Designing a nanobody against a PadR N-terminal domain protein from Haloprofundus

The target is a transcription regulator PadR N-terminal domain-containing protein from Haloprofundus, and the binder is a nanobody. Residues are numbered sequentially along each chain as shown, not by an antibody scheme.

Target sequence: MRRNNRQTNESCVVPPEAATAITPLTGFQRDTLCVVAALDDAAPTGVVIAQTLGDIYEEEITSGRVYQNLRTLVEADLLEKRPIDGRTNAYTVTESSCDGLRAYAAWTEACVEAVGEPHPLFAI
Starting nanobody: DVQLQASGGGSVQAGGSLRLSCVASQNLSRVATVGWYRQVPGSQRERVALILARVLFYAGSVEGRFTISRDNAKNSIYLQMNNLKPEDSAVYYCRALIDQPYWGQGTQVTVSS

Modelled complex:
């Protein structure tokens, strides 16, 4: 076993500060960010995002629910929207969103790695 | 508009294999998702397999038996279907999600016990 002198930064007790933009989100909002990130090179619209979420959940996702959550994520500076035409917007993830998702994923990985391991005192 | 042409269906005995193909009239390299769906008369269309960026999704009933793939140079989407069962009998539709969903015309798969 190799101990890092900075193990406190990977503790599963508290999410890292970089993830603070992500931790207050609902699961649906977090999944929405992941879909937009995964589809980045396709410049997804709200319709595309809704259809993709519906495919993942195997259920129909109303456009109202998707639009409401996209608005919240834009207001939180986690997505940018760009008009494609007079009535349609494309969405992209921001750098803040990517940084937050990376930090959140690393924290969840650290939590899973702790399962069945001796618990370090104060992760130091 | 995008046109999708599905083929490769047919009749096969249980335990057999089929490979479905779907050719698009446009380049699929920047499409959001591609996938295969199936429908039995009187039921809703259900997802069989989906490619989202680099992630593959399969219906639980087909996982381990079916493989979705794409060949961007040929503008084609494939579904390799192994160890077929009578409950796999359906019309199979390919789908490409670009600005909106586009569907192929379907290809019939019939699996006899």
């Amino acid at each position: 076993m190799r101990r890092n002198n900075r193990q406190t930064n990977e503790s599963c007790v508290v999410p890292p500060e970089a993830a603070t933009a992500i931790t207050p989100l609902t699961g649906f909002q977090r999944d929405t960010l992941c879909v937009v990130a995964a589809l980045d090179d396709a410049a997804p619209t709200g319709v595309v995002i809704a259809q993709t979420l519906g495919d993942i959940y195997e259920e129909e996702i109303t456009s109202g629910r998707v639009y409401q959550n996209l608005r919240t994520l834009v207001e939180a500076d986690l997505l940018e929207k760009r008009p494609i035409d007079g009535r349609t917007n494309a969405y992209t993830v921001t750098e803040s969103s990517c940084d937050g998702l990376r930090a959140y994923a690393a924290w969840t990985e650290a939590c899973v790695e702790a399962v069945g391991e001796p618990h370090p005192l104060f992760a130091i | 508009d995008v046109q999708l042409q599905a083929s490769g269906g047919g009749s096969v005995q249980a335990g057999g294999s089929l490979r479905l193909s779907c050719v698009a009239s446009q380049n699929l390299s920047r499409v959001a998702t591609v996938g295969w769906y199936r429908q039995v008369p009187g039921s809703q269309r259900e997802r069989v397999a989906l490619i989202l960026a680099r992630v593959l999704f399969y219906a639980g009933s087909v996982e381990g038996r079916f493989t979705i793939s794409r060949d961007n140079a040929k503008n084609s989407i494939y579904l390799q279907m192994n160890n077929l069962k009578p409950e796999d009998s359906a019309v199979y539709y390919c789908r490409a999600l670009i600005d909106q969903p586009y569907w192929g015309q379907g290809t019939q798969v019939t699996v006899s016990s």

Structures and gains or losses in binding alike are computed by a model that scores predicted interfaces; none of them is measured.

The first mutant is L52F/F57I/I98V, with two mutations in CDR2 and one in CDR3. What it does to predicted binding is strengthen it, so all three mutations are carried forward. In the starting design, Leu52 of the nanobody sits against the target's Ala38, Leu39, Thr52 and Ile56. Phe52 keeps those neighbors and adds the target's Val35, probably because its larger aromatic ring covers more of a greasy surface. Ile57 still touches Ile56, and residue 98 stays at the edge of the target's Val48. The nanobody's Arg47 also gains a hydrogen bond to the backbone of Ile56. The mutations arrive together, so none can claim the gain alone.

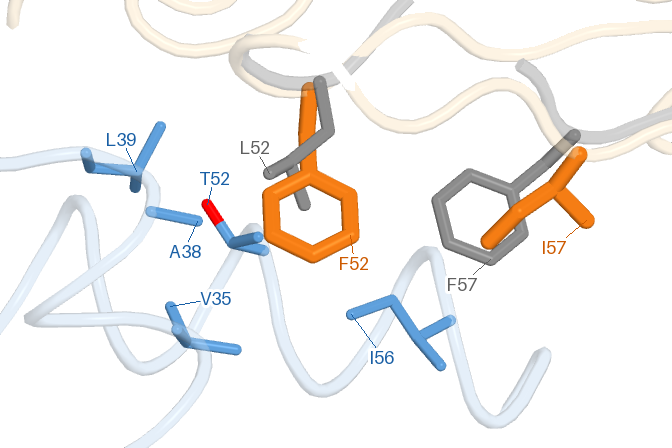
Close-up of L52F/F57I beside target residues Val35, Ala38, Leu39, Thr52 and Ile56, with the old side chains in gray, the new ones in orange and the target in blue. In every panel, a dashed line is a polar contact in that particular model; the text goes by what most predictions agree on, which may be fewer bonds.

The next mutant, L50P/F52V/L97M, changes two CDR2 positions and one in CDR3. Predicted binding to the target is what is examined here, and the result is a large loss relative to the incumbent, which stays as it was. Before the change, Leu50 lies against the target's Asp55, Phe52 covers the patch from Val35 to Ile56, and Leu97 rests on Val48 and Gln51. Afterward the model finds no placement it trusts, so there are no new contacts to read. Valine is much smaller than phenylalanine and may leave that patch poorly filled, but the mutations are not separated.

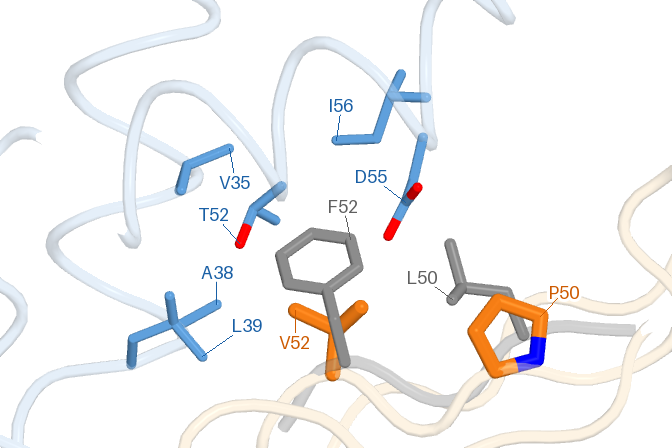
Close-up of L50P/F52V with target residues Val35, Ala38, Leu39, Thr52, Asp55 and Ile56.

V31A is a single mutation in CDR1. Against the target, it makes for a better predicted binder, and Ala31 joins the incumbent. Neither the valine nor the alanine holds a steady contact with the target, so any effect must be indirect. Elsewhere on the nanobody, Thr33 gains a hydrogen bond to the target's Asp55 and Leu50 reaches Ile56, while Leu97 lets go of Val48. Perhaps the smaller side chain lets the loop settle differently.

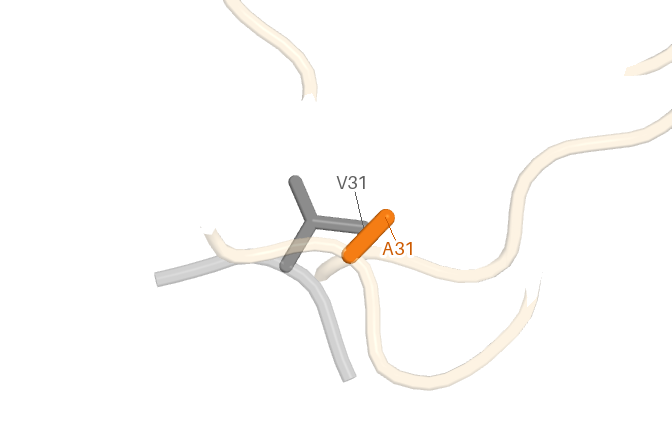
Close-up of V31A, where no target residue is close enough to be drawn.

R95Q is a single mutation in CDR3. With the incumbent as the baseline, it lowers predicted affinity for the target by a wide margin, and Arg95 is kept. That arginine forms a salt bridge with the target's Asp55 and a hydrogen bond to Gln51. With glutamine, no reliable pose emerges. Glutamine is polar but uncharged, so it cannot replace the salt bridge, which is the likeliest reason for the drop.

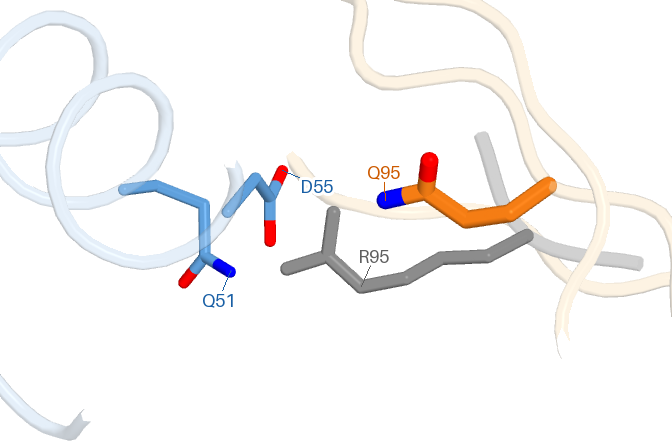
Close-up of R95Q with target residues Gln51 and Asp55.

F52M/L97E/V98M combines one CDR2 mutation with two in CDR3. The way I see it, this is a large loss for predicted binding, and the incumbent stands. Phe52 covers the target's Val35, Ala38, Leu39, Thr52 and Ile56, Leu97 lies on Gln51 and Thr52, and Val98 only grazes Val48. The mutant gives no dependable pose, so what replaces these contacts is unknown. Putting a charged glutamate where an oily leucine sat is a plausible contributor, though the other two mutations cannot be cleared.

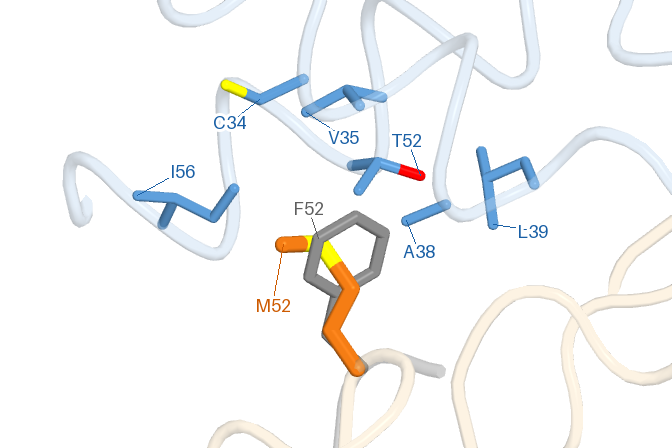
Close-up of F52M with target residues Cys34, Val35, Ala38, Leu39, Thr52 and Ile56.

L50N/I57F/P101N places two mutations in CDR2 and one in CDR3. In silico, the variant's affinity declines sharply relative to the incumbent, which is retained. Leu50 had touched the target's Asp55 and Ile56, and Ile57 had touched Ile56; Asn50 and Phe57 hold no steady contact. Asn101 does form a hydrogen bond to Gln51, where proline had only leaned on it. Meanwhile Thr33 loses its contact with Thr52 and its hydrogen bond to Asp55, and Arg47 loses its bond to the backbone of Ile56. One new polar contact apparently does not make up for all that.

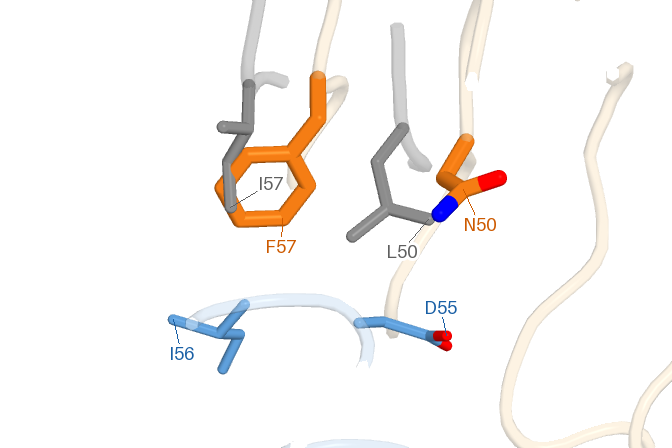
Close-up of L50N/I57F with target residues Asp55 and Ile56.

L50V tests CDR2 position 50 by itself. What it does to predicted binding is weaken it, though not drastically, and Leu50 remains. Valine still lies against the target's Asp55 but no longer reaches Ile56. Its shorter side chain is a reasonable explanation.

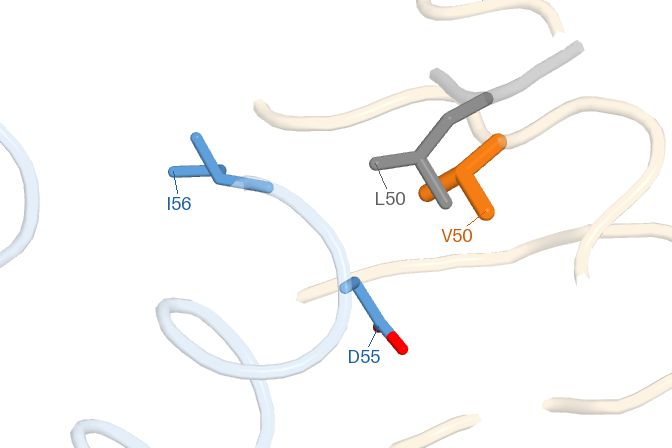
Close-up of L50V with target residues Asp55 and Ile56.

T33K/A53L/L97Q touches all three CDRs, one mutation in each. Predicted binding to the target is again what is examined, and the result is a large loss relative to the incumbent, which carries on unchanged. In the incumbent, Thr33 contacts the target's Thr52 and hydrogen-bonds to Asp55, Ala53 brushes Ala38, and Leu97 sits on Gln51 and Thr52. The model offers no trustworthy arrangement for the mutant. Swapping oily Leu97 for polar glutamine may contribute, but the larger side chains at 33 and 53 could matter as much.

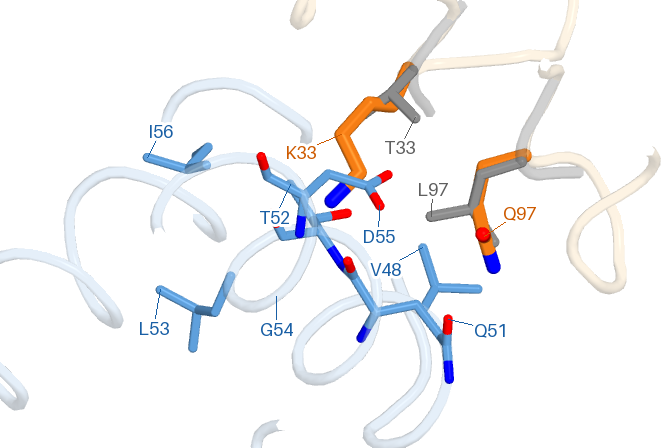
Close-up of T33K/L97Q, laid onto the earlier design's pose, near target residues Val48, Gln51, Thr52, Leu53, Gly54, Asp55 and Ile56.

F52L/L56A/I57R alters three CDR2 positions. Against the target, it makes for a much worse predicted binder, and none of the mutations is kept. Where Phe52 had covered a broad patch, Leu52 now touches only the target's Ile56. Arg57 merely skims Ile56, and position 56 of the nanobody makes no steady contact before or after. Thr33 also loses Thr52, while Arg47 loses its hydrogen bond to the backbone of Ile56 and the bond from its own backbone to Glu58. The smaller side chain at 52 fits this shrinkage, but I57R may share the blame.

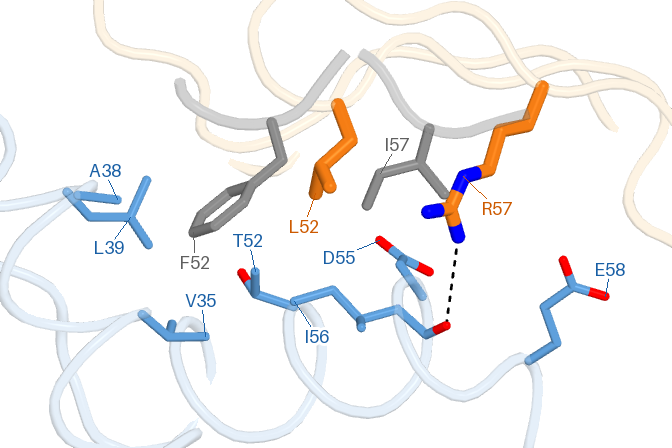
Close-up of F52L/I57R with target residues Val35, Ala38, Leu39, Thr52, Asp55, Ile56 and Glu58.

L97A trims a single CDR3 side chain. With the incumbent as the baseline, it lowers predicted affinity for the target greatly, so Leu97 stays. Leucine rests on the target's Gln51 and Thr52; alanine keeps no steady contact with either. Alanine is probably just too small to reach. Because nothing else is changed, this loss does belong to position 97.

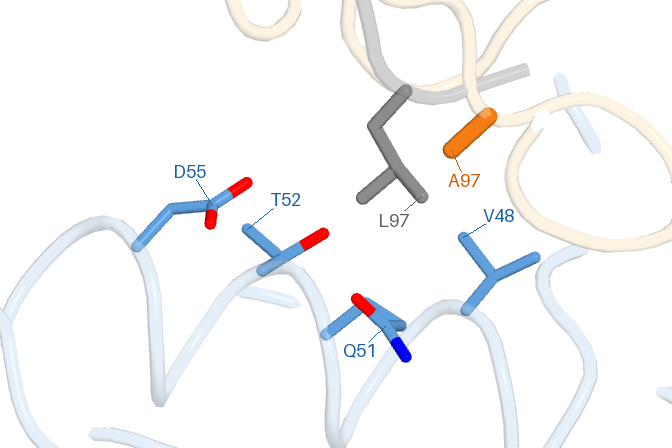
Close-up of L97A with target residues Val48, Gln51, Thr52 and Asp55.

L97F goes the other way at the same CDR3 position, toward a larger side chain. The way I see it, this is a loss for predicted binding, a plain one rather than a collapse, and leucine is retained. Phe97 touches the target's Val48 and Gln51 but gives up Thr52, and the neighboring Arg95 loses its hydrogen bond to Gln51. The bulky ring may crowd this spot.

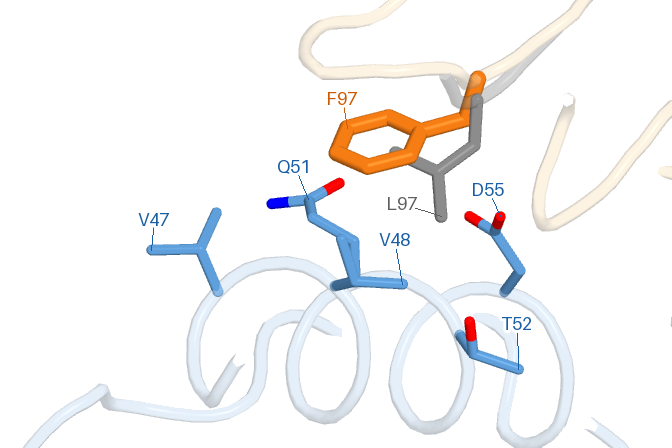
Close-up of L97F with target residues Val47, Val48, Gln51, Thr52 and Asp55.

V55M is a lone mutation in CDR2. In silico, the variant's affinity improves over the incumbent, and Met55 is carried forward. The contacts do not explain why: neither side chain holds a steady contact with the target, and the one change elsewhere is a loss, with Leu50 no longer reaching Ile56.

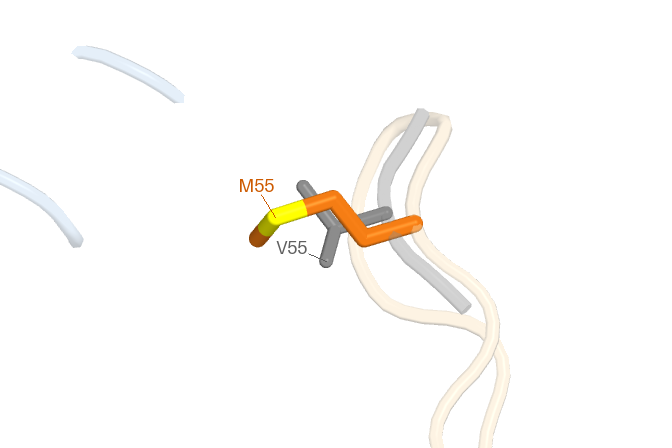
Close-up of V55M, where no target residue is close enough to be drawn.

F52L/M55V/V98L makes two mutations in CDR2, one of them restoring the earlier Val55, and one in CDR3. What it does to predicted binding is weaken it severely, and the incumbent holds. Leu52 keeps the target's Leu39, Thr52 and Ile56 but loses Val35 and Ala38, as might be expected of a smaller side chain. Ala53 picks up Ala38, yet Leu50 drops Asp55 and Leu97 drops Thr52. Residue 98 still only grazes Val48, and residue 55 remains without steady contact.

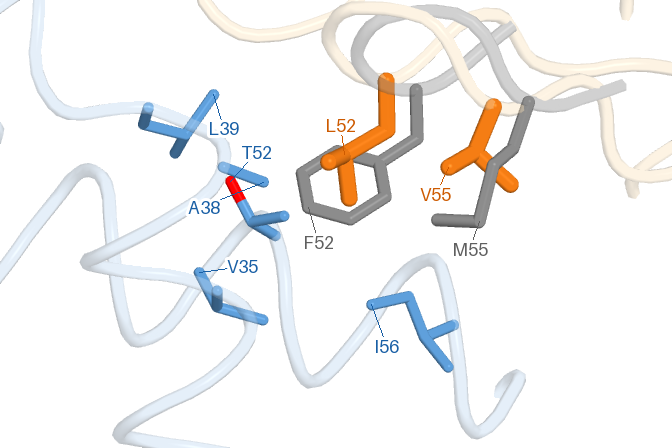
Close-up of F52L/M55V with target residues Val35, Ala38, Leu39, Thr52 and Ile56.

M55V/L97I/V98L repeats two of those mutations, but leaves Phe52 alone and changes Leu97 instead. Predicted binding to the target is examined once more, and the result is rough parity with the incumbent, which is kept. Ile97 trades the target's Thr52 for Val48 while holding Gln51, and Arg95 adds a contact with Asp55. Isoleucine is about as large and oily as leucine, which may be why the swap is tolerated. The comparison with the previous mutant also points to F52L as the likely source of that loss, without proving it.

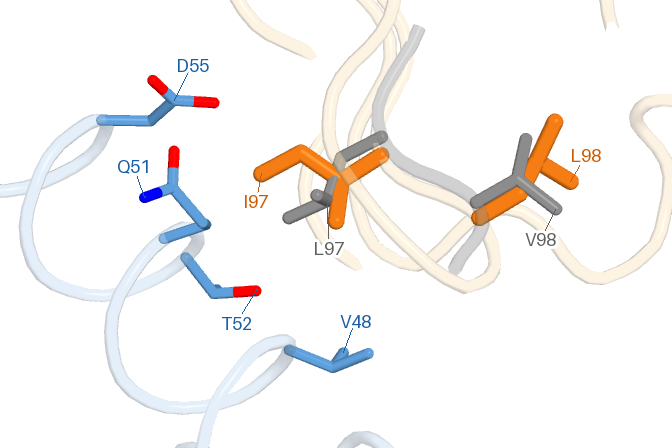
Close-up of L97I/V98L with target residues Val48, Gln51, Thr52 and Asp55.

F52H/R95Q/L97E replaces one CDR2 side chain and two in CDR3. Against the target, it makes for a far worse predicted binder, and the incumbent is unchanged. The mutations affect Phe52 on its oily patch, Arg95 with its salt bridge to the target's Asp55, and Leu97 on Gln51 and Thr52. No credible pose results. R95Q was already very damaging by itself, so losing the positive charge probably accounts for part of this; the shares of the other two remain unknown.

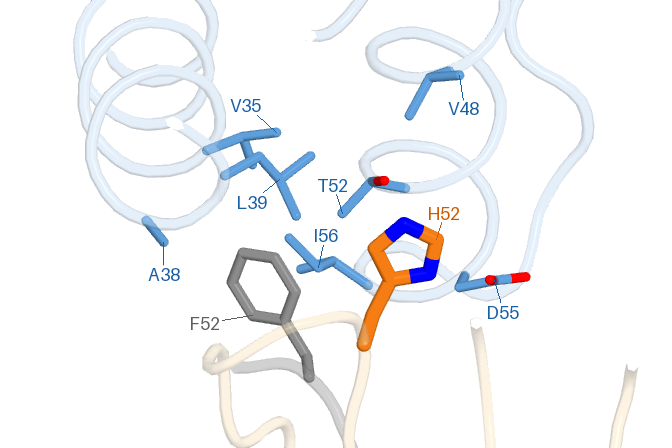
Close-up of F52H with target residues Val35, Ala38, Leu39, Val48, Thr52, Asp55 and Ile56.

V34L/L50F/I57D pairs a CDR1 mutation with two in CDR2. With the incumbent as the baseline, it raises predicted affinity for the target, and all three mutations are carried forward. Phe50 stays against the target's Asp55, as Leu50 did, while positions 34 and 57 have no steady contact before or after. Arg47 loses its hydrogen bond to the backbone of Ile56 and the one from its own backbone to Glu58, and Arg95 loses its bond to Gln51. The listed contacts therefore do not account for the gain, and it cannot be assigned to any one mutation.

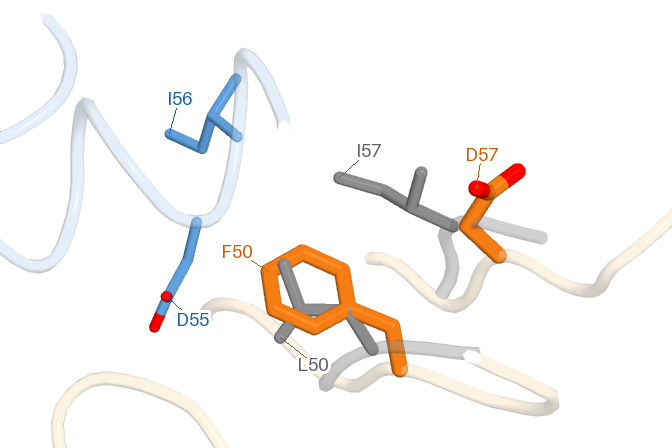
Close-up of L50F/I57D with target residues Asp55 and Ile56.

P101A is a single mutation near the end of CDR3. The way I see it, this is a non-event for predicted binding, and Pro101 stays. Proline and alanine alike only skim the target's Gln51, so there is little contact here to lose.

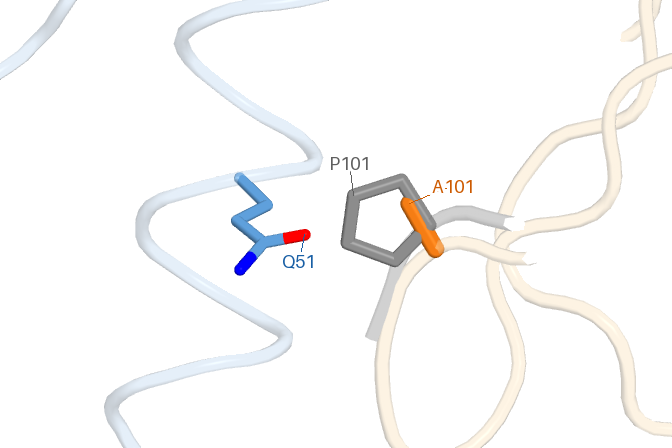
Close-up of P101A with target residue Gln51.

T33H/V98M/P101N has one mutation in CDR1 and two in CDR3. In silico, the variant's affinity declines steeply relative to the incumbent, which is left as it was. His33 keeps threonine's contacts with the target's Thr52 and Asp55, including the hydrogen bond to Asp55. Met98 still grazes Val48, and Asn101 gains a hydrogen bond to Gln51. The losses are elsewhere: Phe50 drops Asp55 and Leu97 drops Thr52. The contacts do not show which mutation is responsible.

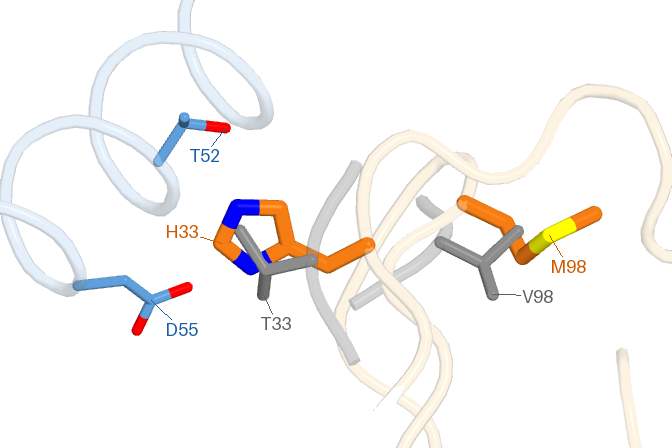
Close-up of T33H/V98M with target residues Thr52 and Asp55.

The best design overall is therefore the incumbent that arose with V34L/L50F/I57D. Relative to the start it carries V31A/V34L/L50F/L52F/V55M/F57D/I98V, and it is predicted to bind far better than the starting nanobody.

Final nanobody: DVQLQASGGGSVQAGGSLRLSCVASQNLSRAATLGWYRQVPGSQRERVAFIFARMLDYAGSVEGRFTISRDNAKNSIYLQMNNLKPEDSAVYYCRALVDQPYWGQGTQVTVSS

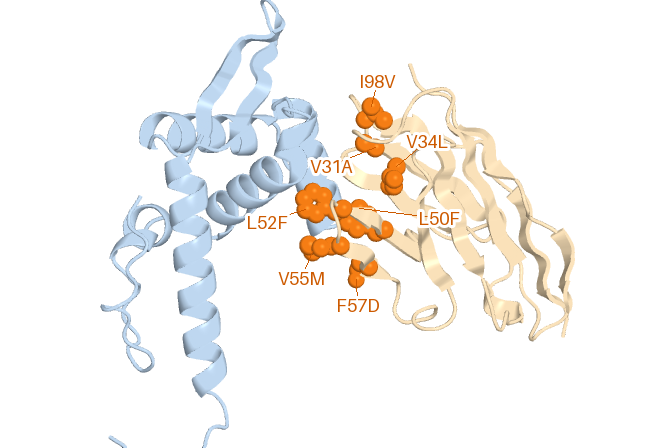
The whole final complex, with the target in pale blue, the nanobody in pale orange and the side chains that differ from the start as orange spheres.

What the predictions favor, first of all, is a large aromatic side chain at nanobody position 52, lying over the target's Val35, Ala38, Leu39, Thr52 and Ile56. Every replacement of Phe52 does far worse, though always alongside other mutations. Position 95 needs a positive charge to pair with the target's Asp55; neutral glutamine is very costly even alone. Position 97 wants a mid-sized oily side chain against Gln51 and Thr52. Alanine is much worse, phenylalanine is worse, and isoleucine appears acceptable in combination, while the polar or charged replacements appear only in mutants that fail badly.

At position 50, the predictions favor a sizable oily side chain beside Asp55. Valine is worse than leucine, and phenylalanine is part of a mutant that gains. Around these positions, Thr33 and Arg47 supply polar contacts with Asp55, and Arg47 also forms a salt bridge with Glu58. These are sensible to preserve, although no mutation tests Arg47 and none tests Thr33 alone.

Some gains come without an explanation in the contacts. V31A and V55M each help alone at positions that do not steadily touch the target, yet a mutant that restores Val55 among other mutations holds level. Position 101 tolerates alanine, and the hydrogen bond that asparagine makes there accompanies large losses both times. What to avoid, then, is shrinking residue 52 or 97, removing the charge at 95, or counting on one new hydrogen bond to make up for contacts lost elsewhere.